Scientist: The target is a bacterial monooxygenase.

Target sequence: MPARMLQLNFKFNVSRADYEDAVSPLASDFAVVPGLRWKIWLMNDRESEAGGLYLFDDEASLTAYLEGPLASGVANHPALSDMSAKQFDVMDELTAITRGPVG

Starting minibinder: MKEVEFKLDDFIAKAQEKNGNLVAFIYENGKDGKLLFALELDPKEKKVEAYFFPSPKKSKEYKKIAEYILKKYSFDELLEKIEKALSQ

Computed backbone of the complex, before any changes:
């Protein structure tokens, strides 16, 4: 069952504080997304840029997330721009050598 | 990016222009009021849409507030308020 990675990045058009306040309540919702093993939340305040690295059990669970309400509500939100969403397989052997989190 | 505050009912709105559209970010009233949702106005299509950060626990409440505001204010009223705020 090959794990699937989502690499999400975007700019935010509100203050960092406003962005964090808006998305912080979502953390508990992300914690119960079916098939999501973990999410690393990313912030680059200097560029007003944020995003996440998501590890899913498989492509099906990643696709279900993208079609679900958490992803849909972000995709066209006017507080966000320059959305980049890329999907990758995990290179398991190399990731293990560098102790990358695969579980 | 310039943001100018104005009152909208019992809420605070902050105006922006984005890609030819006008945006109002709607906040709770008060010093540390939280961002609730955004309204995006398309002046060419004369259309307003509401956008939410999707928390299942909070989405229902914020959608009711947006529905109330969109029933209370016409497109032209919202447009005028946003444009007035941005011209300051």
């Amino acid at each position: 069952m090959p794990a699937r990675m989502l690499q999400l990045n975007f700019k935010f058009n509100v203050s960092r504080a406003d962005y964090e306040d808006a998305v912080s309540p979502l953390a508990s919702d992300f914690a119960v997304v079916p098939g999501l093993r973990w999410k690393i939340w990313l912030m680059n305040d200097r560029e007003s840029e944020a995003g996440g690295l998501y590890l899913f059990d498989d492509e099906a669970s990643l696709t279900a997330y993208l079609e679900g309400p958490l992803a849909s509500g972000v995709a066209n939100h006017p507080a966000l721009s320059d959305m980049s969403a890329k999907q990758f397989d995990v290179m398991d052997e190399l990731t293990a050598i560098t102790r990358g989190p695969v579980g | 990016m310039k943001e100018v505050e104005f009152k909208l009912d019992d809420f605070i709105a902050k105006a922006q222009e984005k890609n030819g559209n006008l945006v109002a970010f709607i906040y709770e009233n008060g010093k540390d009021g939280k961002l609730l949702f955004a309204l995006e106005l398309d002046p060419k299509e004369k259309k307003v849409e509401a956008y939410f950060f999707p928390s299942p626990k909070k989405s229902k409440e914020y959608k009711k507030i947006a529905e109330y505001i969109l029933k209370k204010y016409s497109f032209d009223e919202l447009l005028e308020k946003i444009e007035k705020a941005l011209s300051q």

Colleague: All structures and outcomes here are computed predictions, not experimental measurements.

Scientist: If we introduce Ser59→Leu, should we expect the binder to improve?

Colleague: Yes, improvement is expected, and this becomes the parent sequence. Neither residue at this position in the binder's first helix keeps steady contact with the target, so the contacts don't explain the gain.

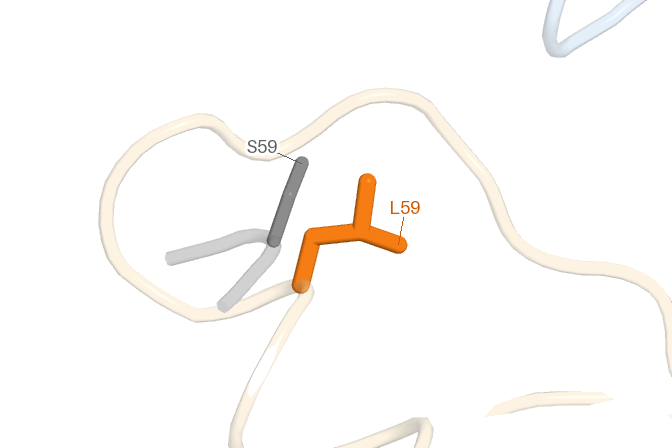
Ser59→Leu, with the old side chain gray and the new orange; target residues, blue in close-ups, are too distant to appear. Here and below, any dashes link polar atoms that lie close in one sampled model; the text follows the consensus of the predictions, so the two can differ.

Scientist: Is Pro54→Val neutral as far as binding goes?

Colleague: No, it's predicted to be very detrimental. This loop proline rests against the target's Leu26, Leu70, Gly73 and Val74, and with valine no reliable complex emerges. Valine is also nonpolar, so proline's ring shape or backbone restraint probably matters.

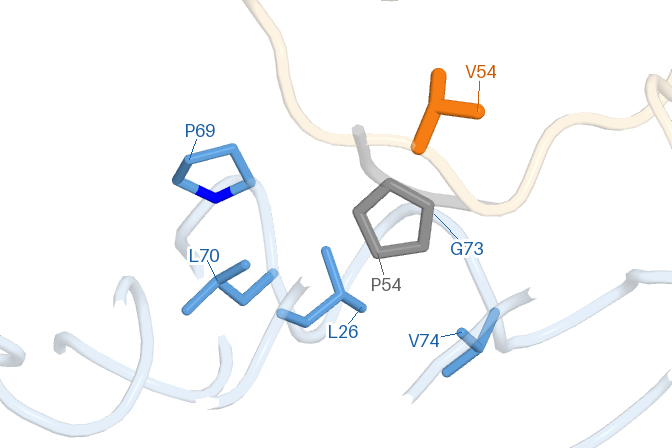
Pro54→Val laid onto the parent's pose, near target Leu26, Leu70, Gly73 and Val74.

Scientist: Should I expect Lys18→Ile with Pro56→Ser to leave binding intact, or change it?

Colleague: Expect a large change for the better, and both carry forward. Strand residue 18 gives up hydrogen bonds to the target's Pro78 and Leu80 backbone and touches Asn13 instead. Loop residue 56, which merely touches target Asp29 as proline, now hydrogen-bonds to it through both backbone and side chain. Serine's amide and hydroxyl suit a carboxylate, though this variant can't separate the two mutations.

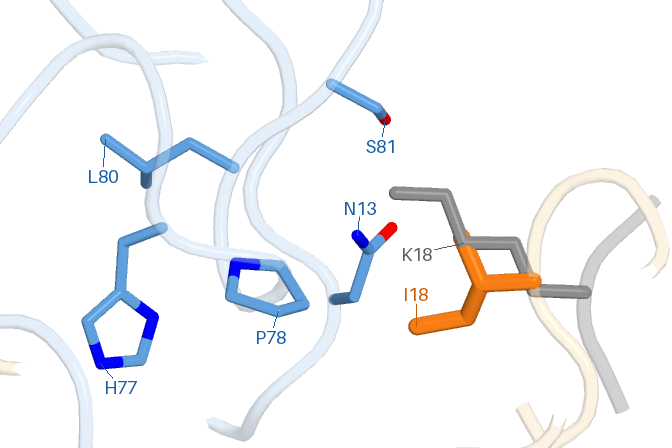
Lys18→Ile beside target Asn13, Pro78 and Leu80.

Scientist: Would Phe53→Tyr improve the binder?

Colleague: No, expect a steep decline. This loop phenylalanine nestles among the target's Ala22, Val23, Leu26, Val74, His77, Ala79 and Leu80, while the tyrosine variant can't be placed confidently. Burying a hydroxyl in that mostly nonpolar pocket is probably costly.

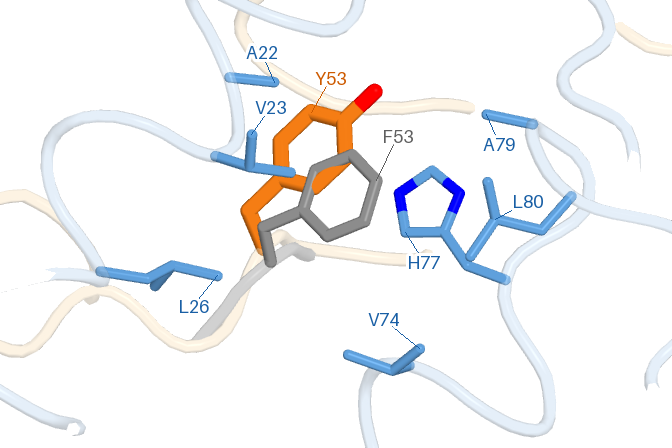
Phe53→Tyr among target Val23, Leu26, Val74 and Leu80.

Scientist: Is Tyr27→Phe plus Phe53→Trp a neutral change?

Colleague: No, it's predicted to be much worse. Strand residue 27 still touches target Asp18 but loses its hydrogen bond, and the bulkier tryptophan loses target Leu26. Backbone hydrogen bonds from binder Tyr51 and Ser56 also disappear. Either mutation could be responsible.

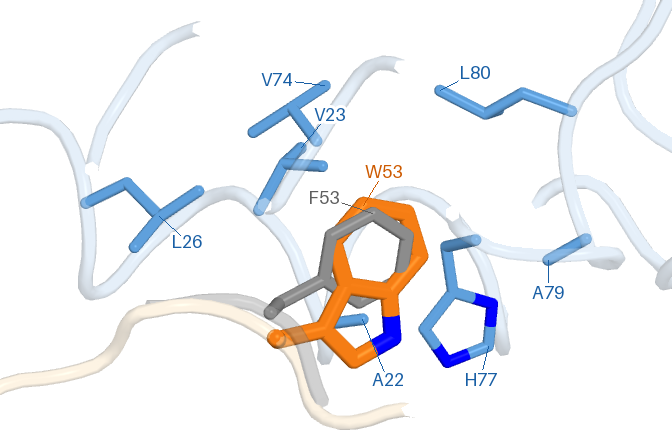
Phe53→Trp among target Ala22, Leu26, Val74 and His77.

Scientist: Should Asn19→Asp leave binding intact, or change it?

Colleague: Predicted binding stays about the same, and the parent sequence is kept. This loop position has no lasting target contact, with or without the charge.

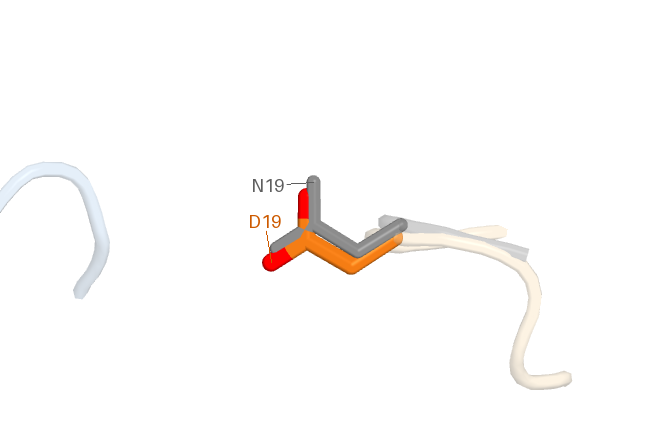
Asn19→Asp, with no target residue close enough to draw.

Scientist: If we introduce Tyr51→Gly and Ser56→Lys, should we expect improvement?

Colleague: No, expect a large decline. Glycine keeps the strand's backbone hydrogen bond to target His77 but removes the ring lying against Asn76, His77 and Pro78. Lysine touches target Asp29 without serine's hydrogen bonds, despite its complementary charge. Binder Phe25 and Phe53 lose some packing too.

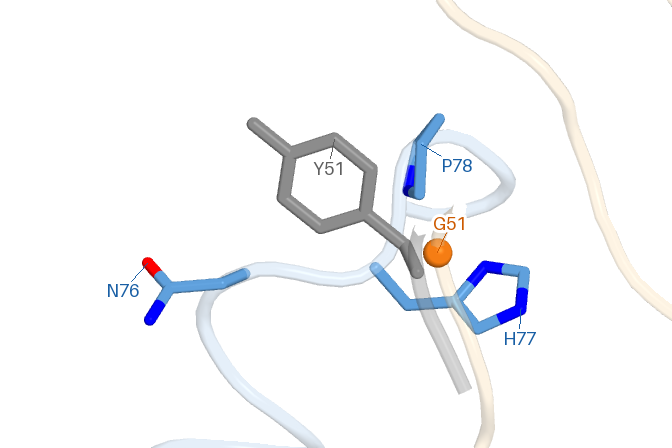
Tyr51→Gly beside target Asn76, His77 and Pro78.

Scientist: Are Ala38→Met, Glu40→Asp, Phe53→Tyr and Ser55→Asn neutral together?

Colleague: No, they're predicted to be very harmful, leaving no dependable binding arrangement. In the parent sequence, strand residues 38 and 40 meet target Pro78, and loop residue 55 grazes Pro25, Leu26 and Asp29. The tyrosine is damaging by itself, so the other three can't be judged.

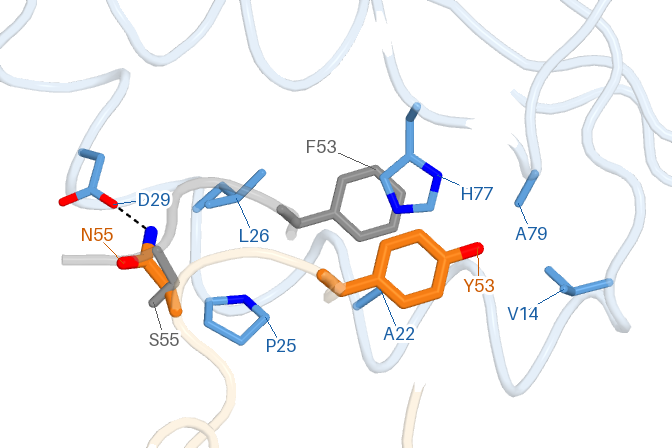
Phe53→Tyr and Ser55→Asn near target Ala22, Pro25, Leu26 and Asp29.

Scientist: Should I expect Asp9→Gly, Ile18→Lys, Gly30→Asn and Tyr62→Glu to change binding?

Colleague: Yes, expect a change for the better, and all four enter the parent sequence. Restored Lys18 trades isoleucine's contact with target Asn13 for packing on Pro78 and hydrogen bonds to the Pro78 and Leu80 backbone, whose carbonyls suit its amino group. Loop positions 9 and 30 and helix position 62 make no steady target contact.

Elsewhere, binder Gln16 gains a hydrogen bond to target Asn13 and binder Lys58 meets target Pro25, while losses include binder Lys34's salt bridge to target Asp21. No single mutation can take the credit.

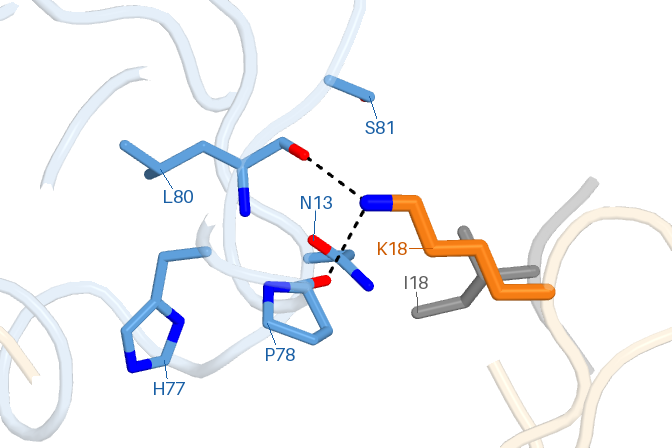
Ile18→Lys beside target Asn13, Pro78 and Leu80.

Scientist: Should we expect Phe25→Thr to improve the binder?

Colleague: No, expect a sharp decline. This strand phenylalanine covers the target's Val14, Pro78 and Ala79, and threonine seems too short to reach them. Binder Glu40 also loses its contact with target Pro78.

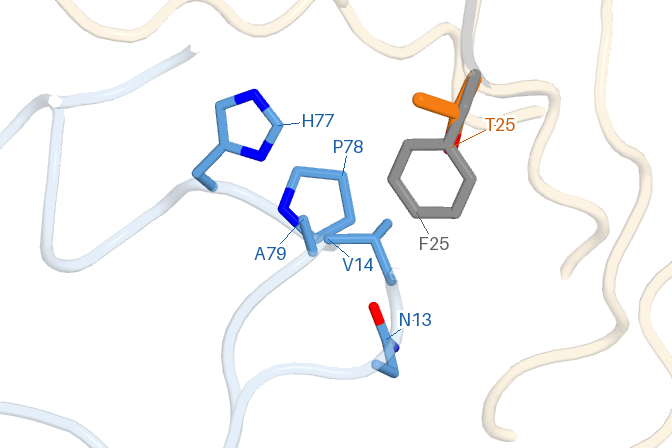
Phe25→Thr near target Val14, Pro78 and Ala79.

Scientist: Is Lys58→Pro neutral for binding?

Colleague: No, it's predicted to be strongly detrimental. The lysine's contact with target Pro25 disappears, and binder Phe53 loses target Val23 and Val74, although it gains Ala79. Proline may bend the loop that seats the phenylalanine.

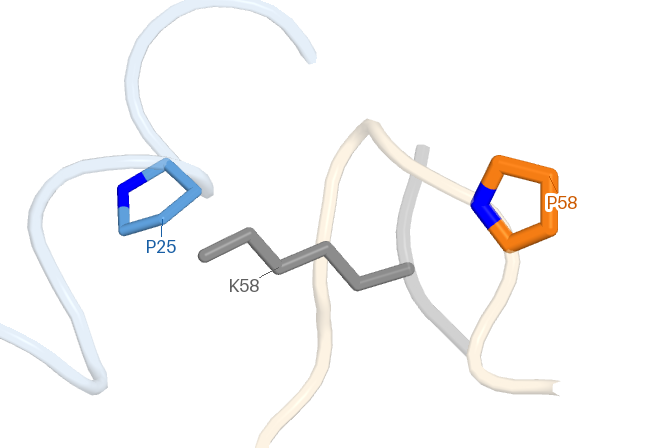
Lys58→Pro beside target Pro25.

Scientist: Would Phe11→Tyr leave binding intact, or change it?

Colleague: It's expected to leave it intact, and isn't adopted. Neither ring at this strand position steadily touches the target. Binder Leu35 picks up target Val14 and Asp18, without evident benefit.

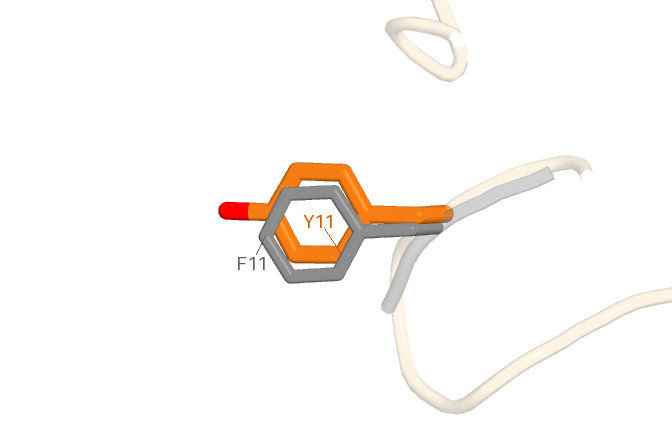
Phe11→Tyr, with no target residue within drawing range.

Scientist: If we introduce Phe53→Ile, should the binder improve?

Colleague: No, expect it to fare far worse. Of the pocket contacts, only target Ala22 remains, and binder Ala38 and Glu40 come away from target Pro78. Isoleucine is hydrophobic, but probably too short and branched to fill this space.

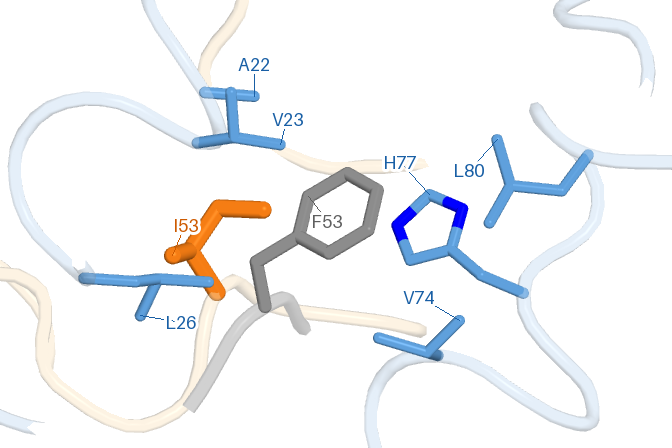
Phe53→Ile among target Ala22, Leu26, Val74 and Leu80.

Scientist: Is Lys7→Ile a neutral change?

Colleague: Yes, it's predicted to be neutral, so the parent sequence stands. This position in the first strand has no sustained target contact before or after.

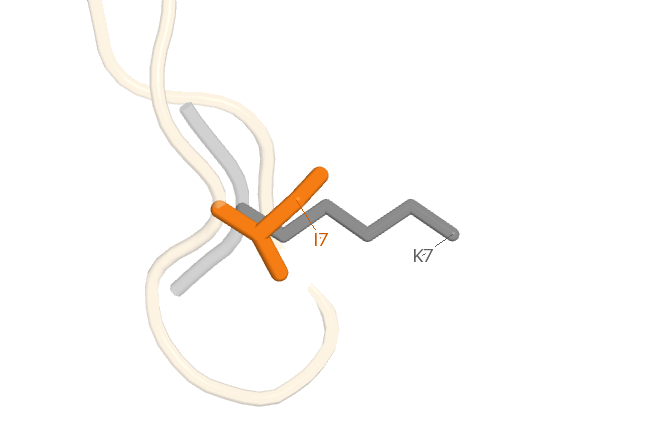
Lys7→Ile, with no target residue near enough to show.

Scientist: Should I expect Phe53→Met with Lys57→Met to preserve binding, or change it?

Colleague: Expect it to be preserved, though the pair isn't carried forward. Met53 reaches the same target residues as phenylalanine: Ala22, Val23, Leu26, Val74, His77 and Leu80. Loop residue 57 loses only a glancing contact with target Ser28. This suggests that a long, flexible nonpolar chain can stand in for the ring.

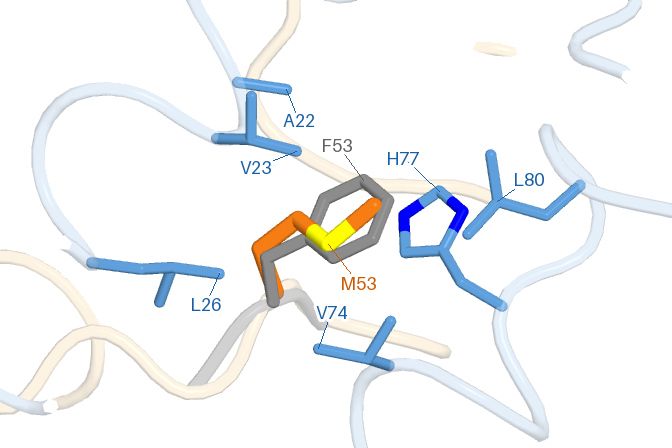
Phe53→Met among target Val23, Leu26, Val74 and Leu80.

Scientist: Would introducing Lys81→Leu improve the binder?

Colleague: No, expect no meaningful change, and the parent sequence stays. Neither residue in the binder's second helix engages the target. Binder Glu3 comes near the like-charged target Asp18, at no apparent cost.

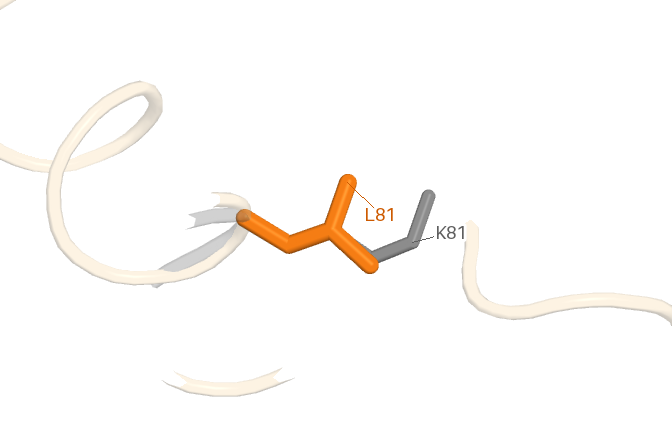
Lys81→Leu, with no target residue close enough to appear.

Scientist: Is combining Glu40→Tyr, Phe53→Gln, Pro54→Ser and Ser56→Arg neutral?

Colleague: No, it's predicted to be far worse, with no trustworthy placement on the target. Polar groups replace the nonpolar pair at 53 and 54, while larger side chains replace those meeting target Pro78 and Asp29. Lost hydrophobic packing is a plausible cause, but the effects aren't separable.

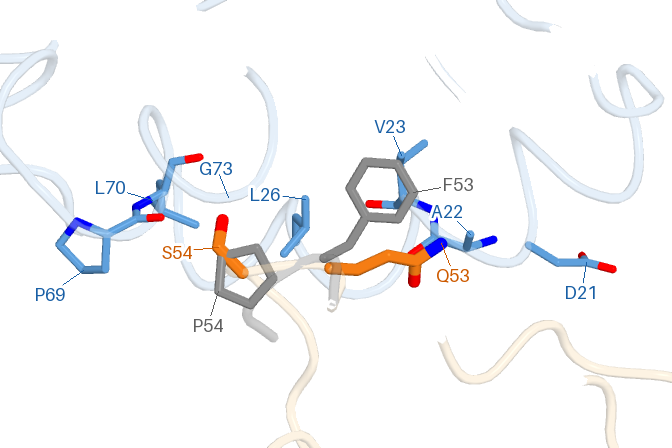
Phe53→Gln and Pro54→Ser laid onto the parent's pose, near target Val23, Leu26 and Leu70.

Scientist: Should Lys18→Arg with Phe52→Asp leave binding intact, or change it?

Colleague: Expect a large change for the worse. Arginine keeps lysine's contacts and adds a hydrogen bond to the target's His77 backbone. Loop residue 52 goes from brushing target Gly73 and His77 to bonding with His77 through its own backbone. However, binder Gln16 loses a hydrogen bond to target Asn13, and binder Ala38 and Tyr51 lose some packing. Those losses, or the new negative charge, may outweigh the added bonds.

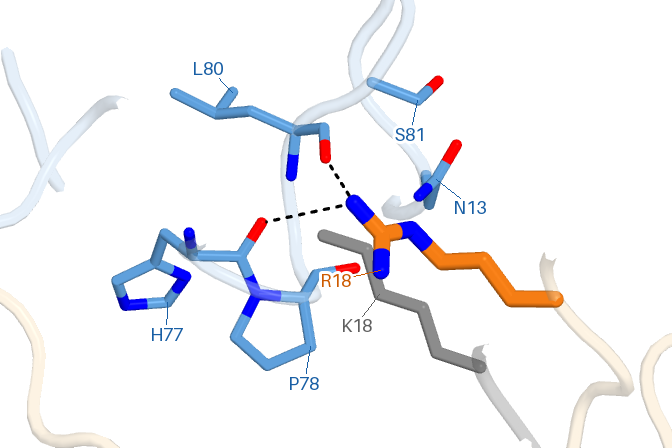
Lys18→Arg beside target His77, Pro78 and Leu80.

Scientist: If we introduce Gln16→Lys, Ala38→Leu, Phe52→Tyr and Phe53→Tyr, should we expect improvement?

Colleague: No, expect a severe decline, with no convincing complex. The mutations alter strand residues that hydrogen-bond to target Asn13 and touch Pro78, along with the loop at the pocket. Tyrosine at 53 could account for this alone.

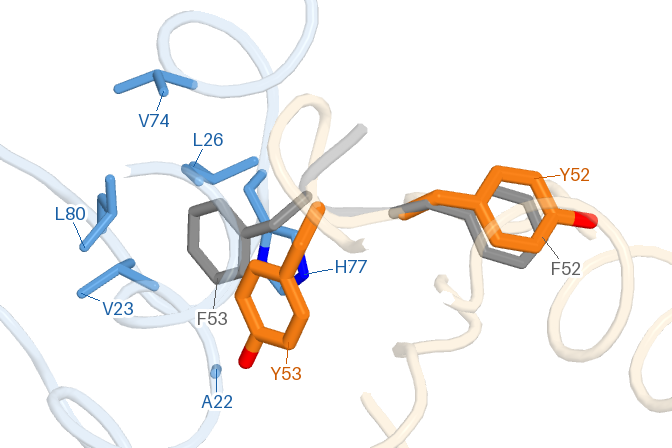
Phe53→Tyr and Phe52→Tyr laid onto the parent's pose, near target Leu26, Val74 and His77.

Scientist: Which design comes out best?

Colleague: The one carrying Asp9→Gly, Gly30→Asn, Pro56→Ser, Ser59→Leu and Tyr62→Glu, which is predicted to be far better than the start: MKEVEFKLGDFIAKAQEKNGNLVAFIYENNKDGKLLFALELDPKEKKVEAYFFPSSKKLKEEKKIAEYILKKYSFDELLEKIEKALSQ

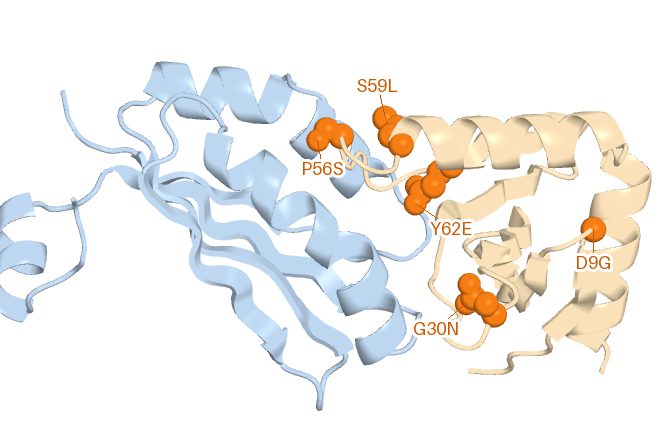
The final complex, with the target pale blue, the binder pale orange and side chains that differ from the start as orange spheres.

Scientist: What does this target want from a binder?

Colleague: The predictions favor a nonpolar side chain at binder position 53 that fills the pocket around target Val23, Leu26, Val74 and Leu80. Phenylalanine suits it, and apparently methionine too. Along the same binder loop, they favor proline at 54, a small hydrogen-bonding serine at 56 facing target Asp29, and lysine at 58 against target Pro25.

Around target Pro78, the favored design places aromatic rings at 25 and 51 and a lysine at 18 that bonds to the target's backbone. Its Gln16 and Tyr27 add hydrogen bonds to target Asn13 and Asp18. Of these five binder positions, only 25 is tested alone.

The predictions argue against tyrosine or isoleucine at 53, valine at 54, threonine at 25 and proline at 58. Tryptophan or glutamine at 53 and glycine at 51 are suspect too, though seen only in combinations. Overall, they favor preserving close nonpolar packing, and adding hydrogen bonds only where that packing survives.